Editing a nanobody against a MerR family regulator

A tyrosine in a loop offers the only aromatic side chain at this site, among aliphatic residues and many charged ones. It belongs to our target, a MerR family transcriptional regulator from Actinomycetota, and the binder is a nanobody. All structures and effects here come from comparing computed interfaces, and none is measured.

The target sequence is: MEKDRRQGVYVISVAARLAEMHPQTLRMYERRGLLHPERAFNNRRRYSDDDLMRLRRIQELTSEGLNLSGVVRVLAMEKEMRVLKDKMANMEVEMTEAHRVMRQEILDIKSRIALRVKPVASIVQVKKVSRERPGR

The starting binder is: EVQLVESGGGLVQAGGSLRLSCAASGFTSRNNLMTWYRQAPGKEREWVAAITYDGVSDYADSVKGRFTISRDNSKNTVYLQMNSLKPEDTAVYYCNVLILGSGGSSRSYWGQGTQVTVSS

Folding the sequences together gives this model.
């Protein structure tokens, strides 16, 4: 069950309290392009869960001594790292599947080579392995 | 492990009242936001009310003046007092906690929901 983390629901007083910031600071961040909260019908700002996470991250970075220019750079780098991590996860899935396919092809080739070469050794009965049913 | 258990739902006549409870466990961070959502059949989940650890609260326009969110931090429990109930309030009510962690991370947890039915 997933909630829409991008939906703006919270008023500025809730968002400011969770971020440990004055509401004017949130307004300044919006003017600087760091936040894009939704606007309600009465033009009031409504903050989302994603906005809260971003505000909390900004608060952490400023408390470590970064100025706003440094915060912008770190947030951009963190976004790029997430994209790269996602790409790496996808590559790992693709490599695992490719490796499985190549292993099967090698087994198939070995099977065909064994049929073309008559072994000198006696025939060995191999236990039959249960197979998956088609259509699952 | 974080657990949220809602209770207090039931069947009530229009104009009546119910009090929902959400007992929370498995976290100690005070940087959390507890929220009530509701979902009526065939509709998207709707935000209802939220409250911070220190008691800063807000409400959806559709329930403002009729519903009151509160919390008892000694019991780690959040309440939703629902007055002047209407048939439109019929829904499954879900408790949610958003826990803000370090590094700009967050985790969100849901309860199982409690059914509220308002008959005319």
């Amino acid at each position: 069950m997933e909630k829409d983390r991008r939906q703006g629901v919270y008023v500025i007083s809730v968002a400011a309290r969770l971020a440990e910031m004055h509401p004017q600071t949130l307004r300044m961040y919006e003017r600087r392009g760091l936040l894009h909260p939704e606007r309600a019908f009465n033009n009031r700002r409504r903050y989302s869960d994603d906005d809260l996470m971003r505000l909390r991250r900004i608060q952490e970075l400023t408390s470590e001594g970064l100025n706003l220019s440094g915060v912008v750079r770190v947030l951009a780098m963190e976004k790029e790292m997430r994209v790269l991590k996602d790409k790496m996860a996808n590559m790992e899935v693709e490599m695992t599947e490719a490796h499985r396919v190549m292993r099967q092809e090698i087994l198939d080739i070995k099977s065909r080579i064994a049929l073309r070469v008559k072994p000198v050794a006696s025939i060995v009965q191999v236990k039959k392995v249960s197979r998956e049913r088609p259509g699952r | 492990e974080v657990q949220l258990v809602e209770s207090g739902g039931g069947l009530v006549q229009a104009g009546g009242s119910l009090r929902l409870s959400c007992a929370a466990s498995g976290f100690t961070s005070r940087n959390n936001l507890m929220t009530w959502y509701r979902q009526a059949p065939g509709k998207e989940r709707e935000w209802v009310a939220a409250i911070t650890y220190d008691g800063v609260s807000d409400y959806a326009d559709s329930v403002k003046g009729r519903f009151t969110i509160s919390r008892d931090n000694s019991k780690n429990t959040v309440y939703l007092q629902m007055n002047s109930l209407k048939p439109e309030d019929t829904a499954v009510y879900y408790c949610n906690v958003l826990i803000l962690g370090s590094g700009g991370s967050s985790r969100s947890y849901w309860g199982q929901g409690t059914q509220v039915t308002v008959s005319s």

Numbering runs sequentially along each chain, without an antibody scheme. Each candidate is made from, and compared with, the best design so far, the incumbent.

We begin with asparagine in place of Leu33 and lysine in place of Ser57. Leu33, in CDR1, rests against the target's Tyr10, Val14 and Leu18, while Ser57, in CDR2, grazes Val14. What is the expected change in affinity? A large decrease, with no reliable pose. A polar amide may suit this greasy patch poorly, though the lysine could share the blame.

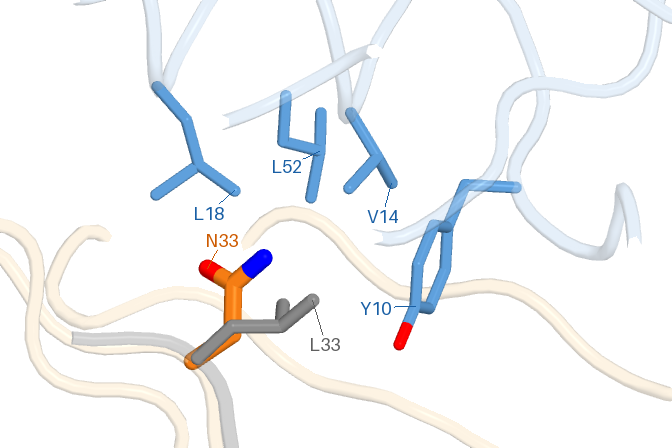
Asparagine at 33, overlaid on the incumbent's pose near Tyr10, Val14, Leu18 and Leu52, with the old side chain gray, the new one orange and target residues blue. These views use one predicted model apiece and draw its polar contacts as dashes; the text goes by what most predictions agree on, which may be fewer bonds.

Now take serine in place of Asn31 in CDR1 and glutamine in place of Ser108 in CDR3. The originals only brush the target's Arg56 and Lys3, respectively. A colleague expects poorer binding; is that so? Yes, it is predicted to be weaker, and the pose is uncertain. Such marginal contacts do not explain the loss.

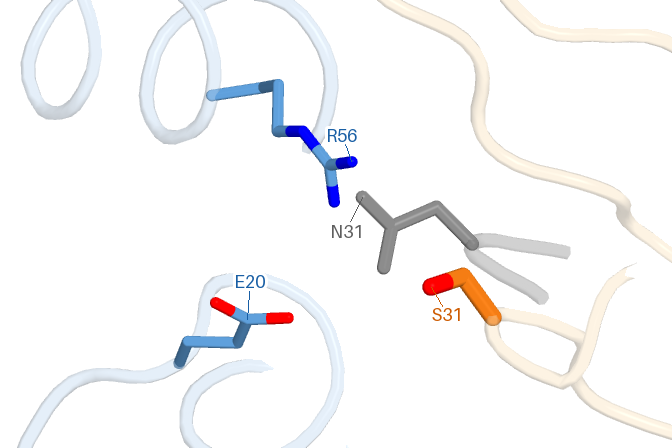
Serine at 31, with the target's Glu20 and Arg56.

Consider arginine in place of Leu33, alone, facing the same Tyr10, Val14 and Leu18 of the target. Is the edit neutral? No, it is predicted to be very harmful, leaving no dependable pose. A long, charged side chain probably fits badly on this hydrophobic surface.

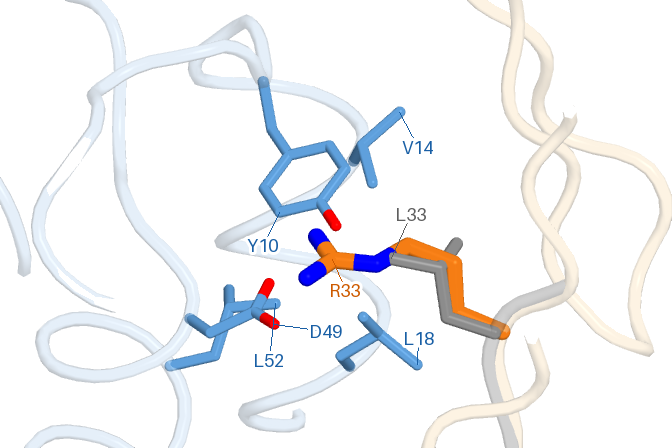
Arginine at 33, overlaid on the incumbent's pose near the target's Tyr10, Val14, Leu18, Asp49 and Leu52.

Next comes isoleucine in place of Leu33, on that same patch, with valine in place of Ser106, a CDR3 residue lying against the target's Met53. What verdict would you give? Strongly unfavourable: predicted binding falls and no convincing pose emerges. This candidate alone cannot tell us which edit is responsible.

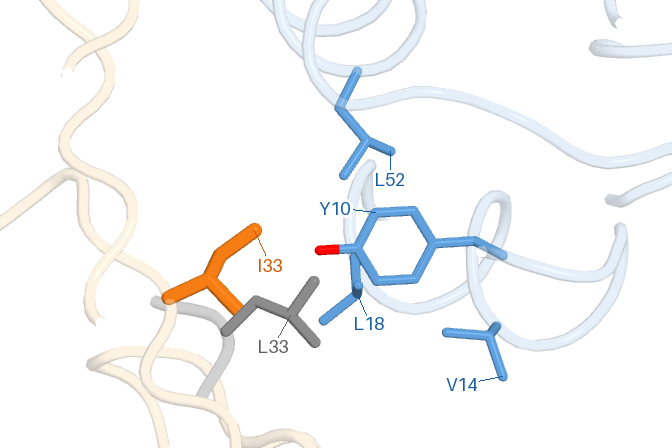
Isoleucine at 33, with the target's Tyr10, Val14, Leu18 and Leu52.

Suppose we put isoleucine in place of Leu33 and change nothing else. Would it be preferred over the incumbent? Yes, it is predicted to bind better, and it becomes the incumbent. Ile33 keeps the target's Tyr10 and Leu18 but loses Val14 in this model. The binder's Thr52 also leaves Leu18, and its Trp110 loses a hydrogen bond to the backbone of the target's Met1, so the contacts do not explain the gain. The previous loss now points to Val106, at least alongside Ile33.

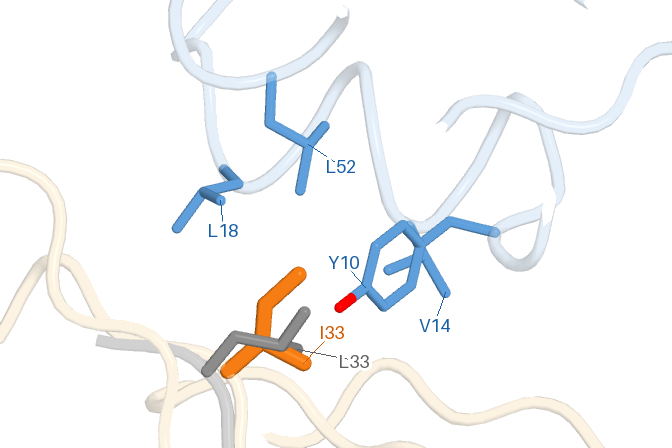
Isoleucine in place of Leu33, beside the target's Tyr10, Val14, Leu18 and Leu52.

Try glutamate in place of Val56 and tyrosine in place of Ser102. Val56, in CDR2, sits against Ser13, Val14 and Arg17 on a target helix, and Ser102, in CDR3, just reaches Glu60. How should affinity change? The prediction is a steep drop, without a trustworthy pose. Even near an arginine, a carboxylate may be a poor substitute for valine's packing, but the tyrosine's effect is not separated out.

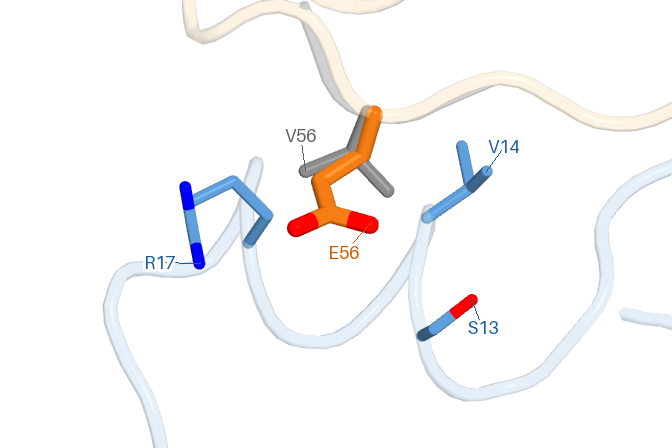
Glutamate at 56, overlaid on the incumbent's pose near the target's Ser13, Val14 and Arg17.

Within CDR3, take phenylalanine in place of Leu98, which contacts the target's Asp49, and aspartate in place of Ser108, which skims Lys3. My colleague suspects weaker binding; do you agree? The model says stronger, and both edits are carried forward. Phe98 reaches the target's Leu18 and Leu52 as well as Asp49, Asp108 still only skims Lys3, and framework Arg45 gains a hydrogen bond to the target's Glu2 backbone. The ring plausibly fills hydrophobic space, though neither edit is tested alone.

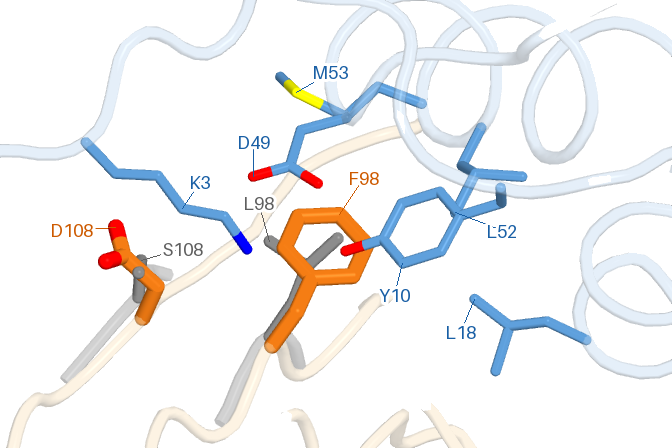
Phenylalanine at 98 and aspartate at 108, with the target's Lys3, Tyr10, Leu18, Asp49, Leu52 and Met53.

What about asparagine in place of Thr35, a CDR1 residue in faint contact with the target's Tyr10? Is that neutral? Yes, predicted binding is about the same, and the incumbent stays. Asn35 presses against Tyr10 and hydrogen-bonds to it, while the binder's Asp108 pairs with the target's Lys3 but nears the like-charged Asp49. The new bonds may only repay that repulsion and the cost of shedding water.

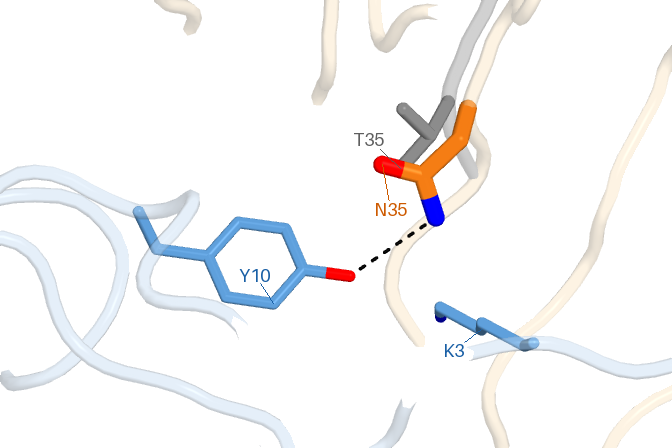
Asparagine at 35, with the target's Lys3 and Tyr10.

Now put tyrosine in place of both Leu100 and Gly101 in CDR3. In the incumbent, Leu100 lies among the target's Leu18, Leu52, Met53 and Arg56, and Gly101 brushes Arg56 and Glu60. Your verdict? Neutral: computed binding is flat, and neither edit is kept. Tyr100 retains Met53 and Arg56 and trades the leucines for contact and a hydrogen bond with Glu60, perhaps an even exchange. Tyr101 finds no lasting partner, and the binder's Asp108 again approaches Asp49.

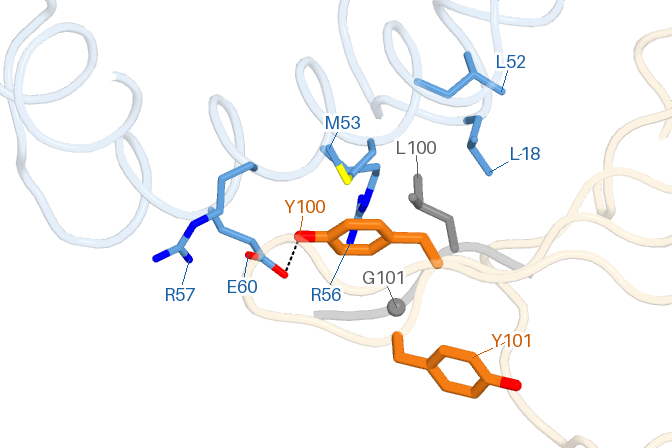
Tyrosines at 100 and 101, with the target's Leu18, Leu52, Met53, Arg56, Arg57 and Glu60.

Take aspartate in place of Val56, against the target's Ser13, Val14 and Arg17, and serine in place of Asn96, which hydrogen-bonds from CDR3 to the target's Lys3. Would you choose this over the incumbent? The incumbent is predicted to bind far better, and the candidate has no settled pose. An acid at 56 again accompanies a loss, but the shorter serine might also fail to reach Lys3.

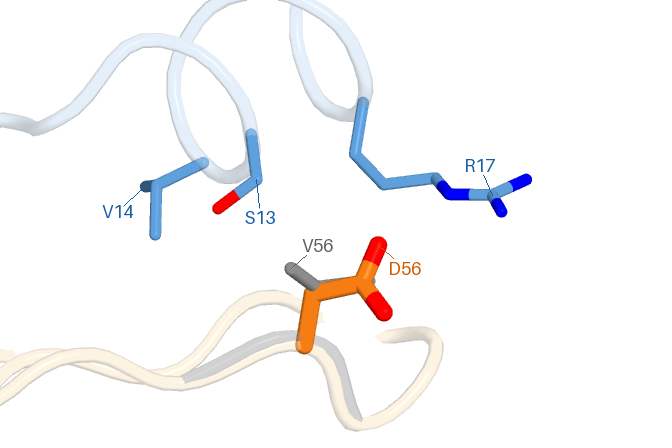
Aspartate at 56, overlaid on the incumbent's pose near the target's Ser13, Val14 and Arg17.

Consider glutamate in place of Leu100, amid the target's Leu18, Leu52, Met53 and Arg56, with alanine in place of Gly103, whose backbone hydrogen-bonds from CDR3 to the target's Glu60. What happens to expected affinity? It falls sharply, and the pose is unresolved. Burying a charge among hydrophobic residues is a likely cause, although alanine may contribute.

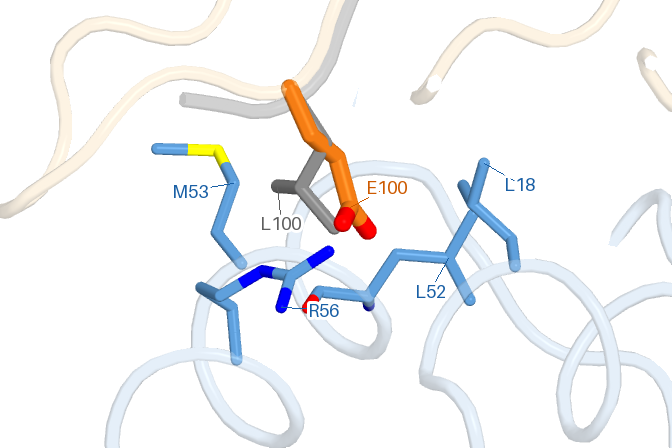
Glutamate at 100, overlaid on the incumbent's pose near the target's Leu18, Leu52, Met53 and Arg56.

Here is asparagine in place of Asp54, the CDR2 residue that forms a salt bridge with the target's Arg17. Is my colleague justified in expecting weaker binding? Yes, it is predicted to be much weaker, with no credible pose. Asparagine keeps nearly the same shape without the charge, so the salt bridge appears to be an anchor.

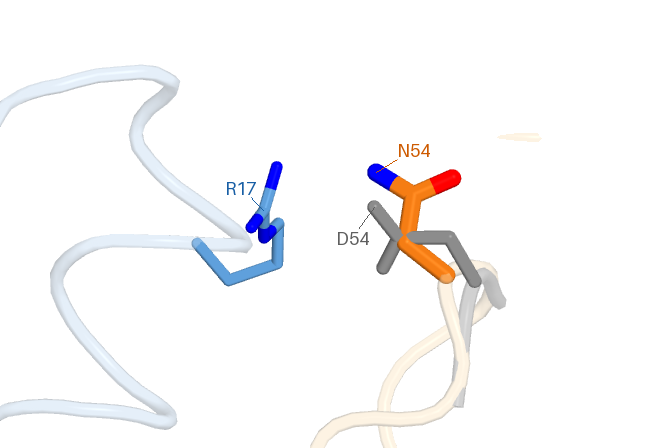
Asparagine at 54, overlaid on the incumbent's pose near the target's Arg17.

Next, put serine in place of Asp58 and tyrosine in place of Gly103. Asp58, in CDR2, touches the target's Val11 and forms a salt bridge with Arg46; Gly103 has its backbone bond to Glu60. Is the pair neutral? No, it is predicted to be beneficial, and both edits enter the incumbent. Ser58 keeps Val11 without the bridge, Tyr103 keeps the backbone bond and leans on Glu60, and the binder's Phe98 gains the target's Met53. The added packing may help, but credit cannot be divided. This salt bridge, at least, seems dispensable here.

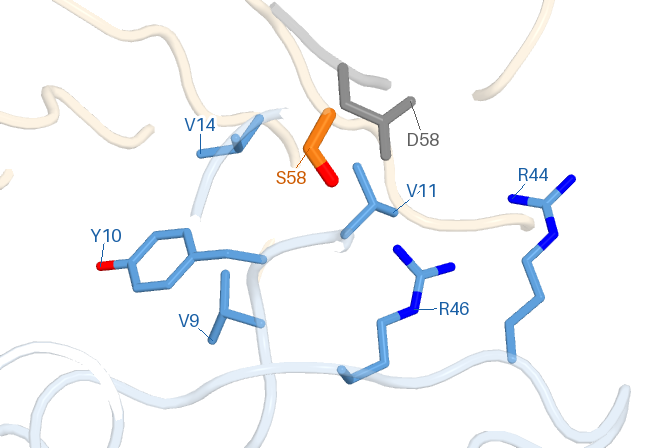
Serine at 58, with the target's Val9, Tyr10, Val11, Val14, Arg44 and Arg46.

Try tryptophan in place of Ile33, which now contacts the target's Tyr10, Val14 and Leu18, and glutamate in place of Gly101, which grazes Arg56. How would you judge them? Very unfavourable in the prediction, with no pose to rely on. Tryptophan may be too bulky for the patch, though glutamate could also disturb CDR3.

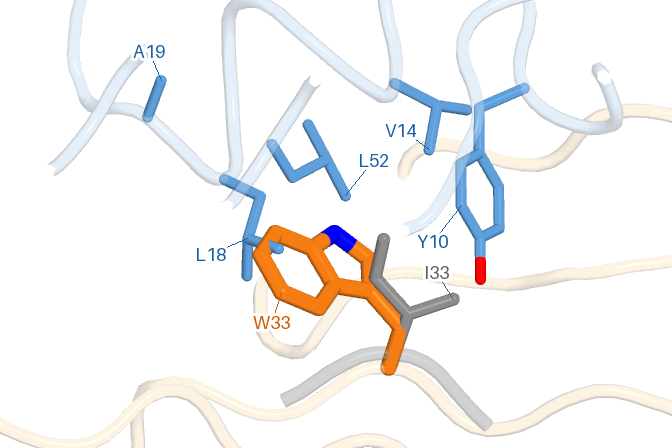
Tryptophan at 33, overlaid on the incumbent's pose near the target's Tyr10, Val14, Leu18, Ala19 and Leu52.

In CDR2, combine threonine in place of Ala50, which meets the target's Tyr10, with asparagine in place of Asp54, the partner of Arg17. Should this displace the incumbent? No, its predicted binding is far poorer and its placement uncertain. Asn54 caused a large loss by itself, so we learn little about threonine.

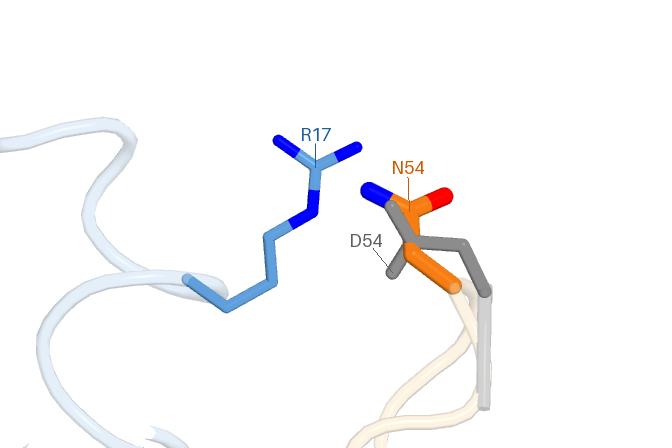
Asparagine at 54, overlaid on the incumbent's pose beside the target's Arg17.

Now take leucine in place of Thr52, which sits in CDR2 against the target's Val14 and Arg17. Which way does expected affinity move? A long way down. The binder's Leu52 adds contact with the target's Leu18, Trp47 gains Tyr10, and Ser106 hydrogen-bonds to Arg5. But the binder's Ile33, Val56 and Ser58 lose Val14, Ser13 and Val11, respectively. The larger side chain seems to prise its neighbours off the target.

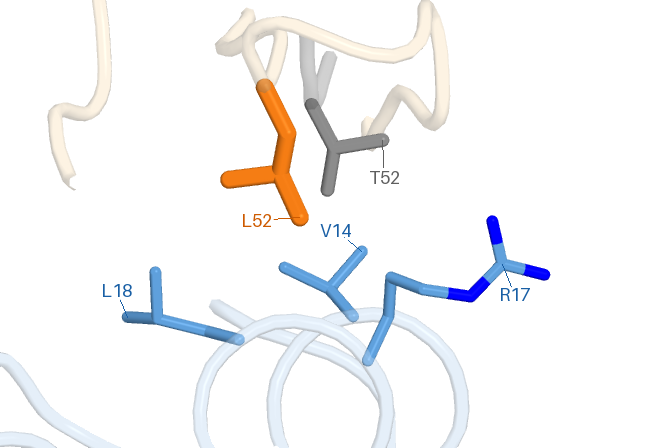
Leucine at binder position 52, with the target's Val14, Arg17 and Leu18.

Consider methionine in place of Tyr103, which leans on the target's Glu60 and bonds to it through the backbone. Does binding suffer, as my colleague thinks? No, it is predicted to be comparable, and Tyr103 stays. Met103 loses the packing but keeps the backbone bond, suggesting that the ring matters little.

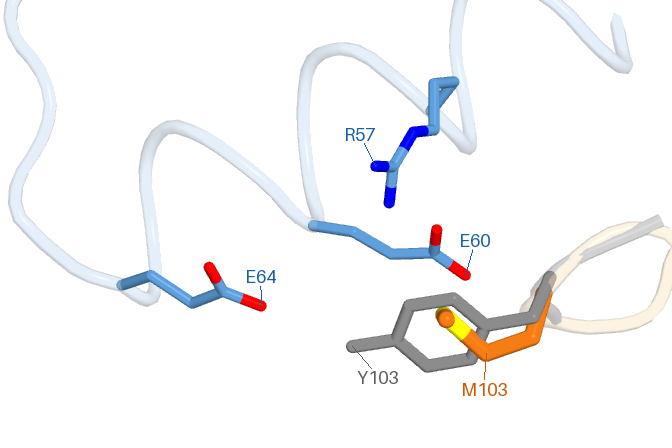
Methionine at 103, with the target's Arg57, Glu60 and Glu64.

Take threonine in place of Ser57, which brushes the target's Val11 and Val14, and asparagine in place of Arg107, which brushes Arg5 from CDR3. Are these neutral? No, they are predicted to be detrimental and are dropped. The same faint contacts remain, leaving the loss unexplained.

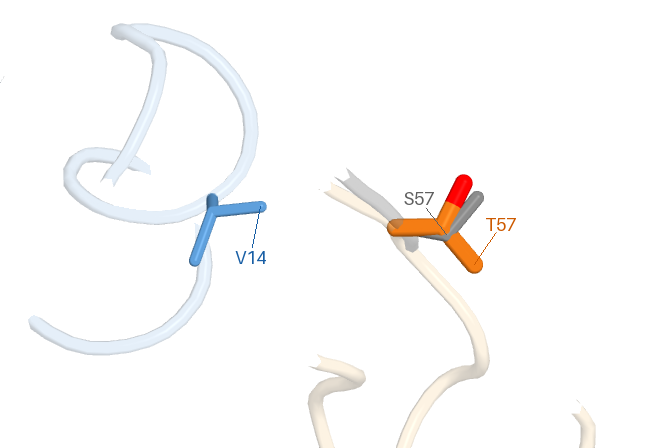
Threonine at 57, with the target's Val14.

The best design therefore carries Ile33, Ser58, Phe98, Tyr103 and Asp108. It is predicted to bind far better than the start, with moderate confidence in its modelled interface.

Its sequence is: EVQLVESGGGLVQAGGSLRLSCAASGFTSRNNIMTWYRQAPGKEREWVAAITYDGVSSYADSVKGRFTISRDNSKNTVYLQMNSLKPEDTAVYYCNVFILGSYGSSRDYWGQGTQVTVSS

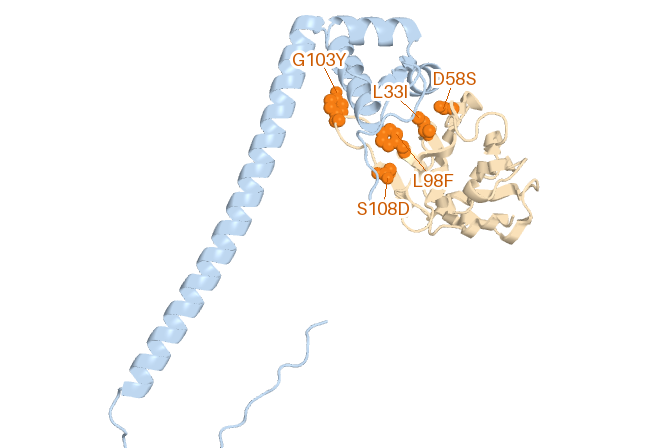
The final complex, with the target pale blue, the binder pale orange and side chains that differ from the start as orange spheres.

What does this target want? The predictions favour a medium-sized aliphatic residue at binder position 33, preferably isoleucine, against the target's Tyr10, Val14 and Leu18. They favour a negative charge at 54 for Arg17, flanked by compact Thr52 and Val56. In CDR3, the best design covers the target's Leu18, Leu52 and Met53 with Phe98 and Leu100, and holds Glu60 through Ser102 and the backbone at 103, where tyrosine and methionine serve about equally. The binder's Asn96 and framework Tyr37, Arg45, Tyr94 and Trp110 meet the target's N-terminus. With serine at 58, the target's Arg46 pairs with framework Asp61.

The clearest predicted penalties come from arginine at 33, leucine at 52 and removing the charge at 54. Asparagine or tryptophan at 33, acids at 56 or 100, and valine at 106 also warrant caution, although each appears only alongside another edit.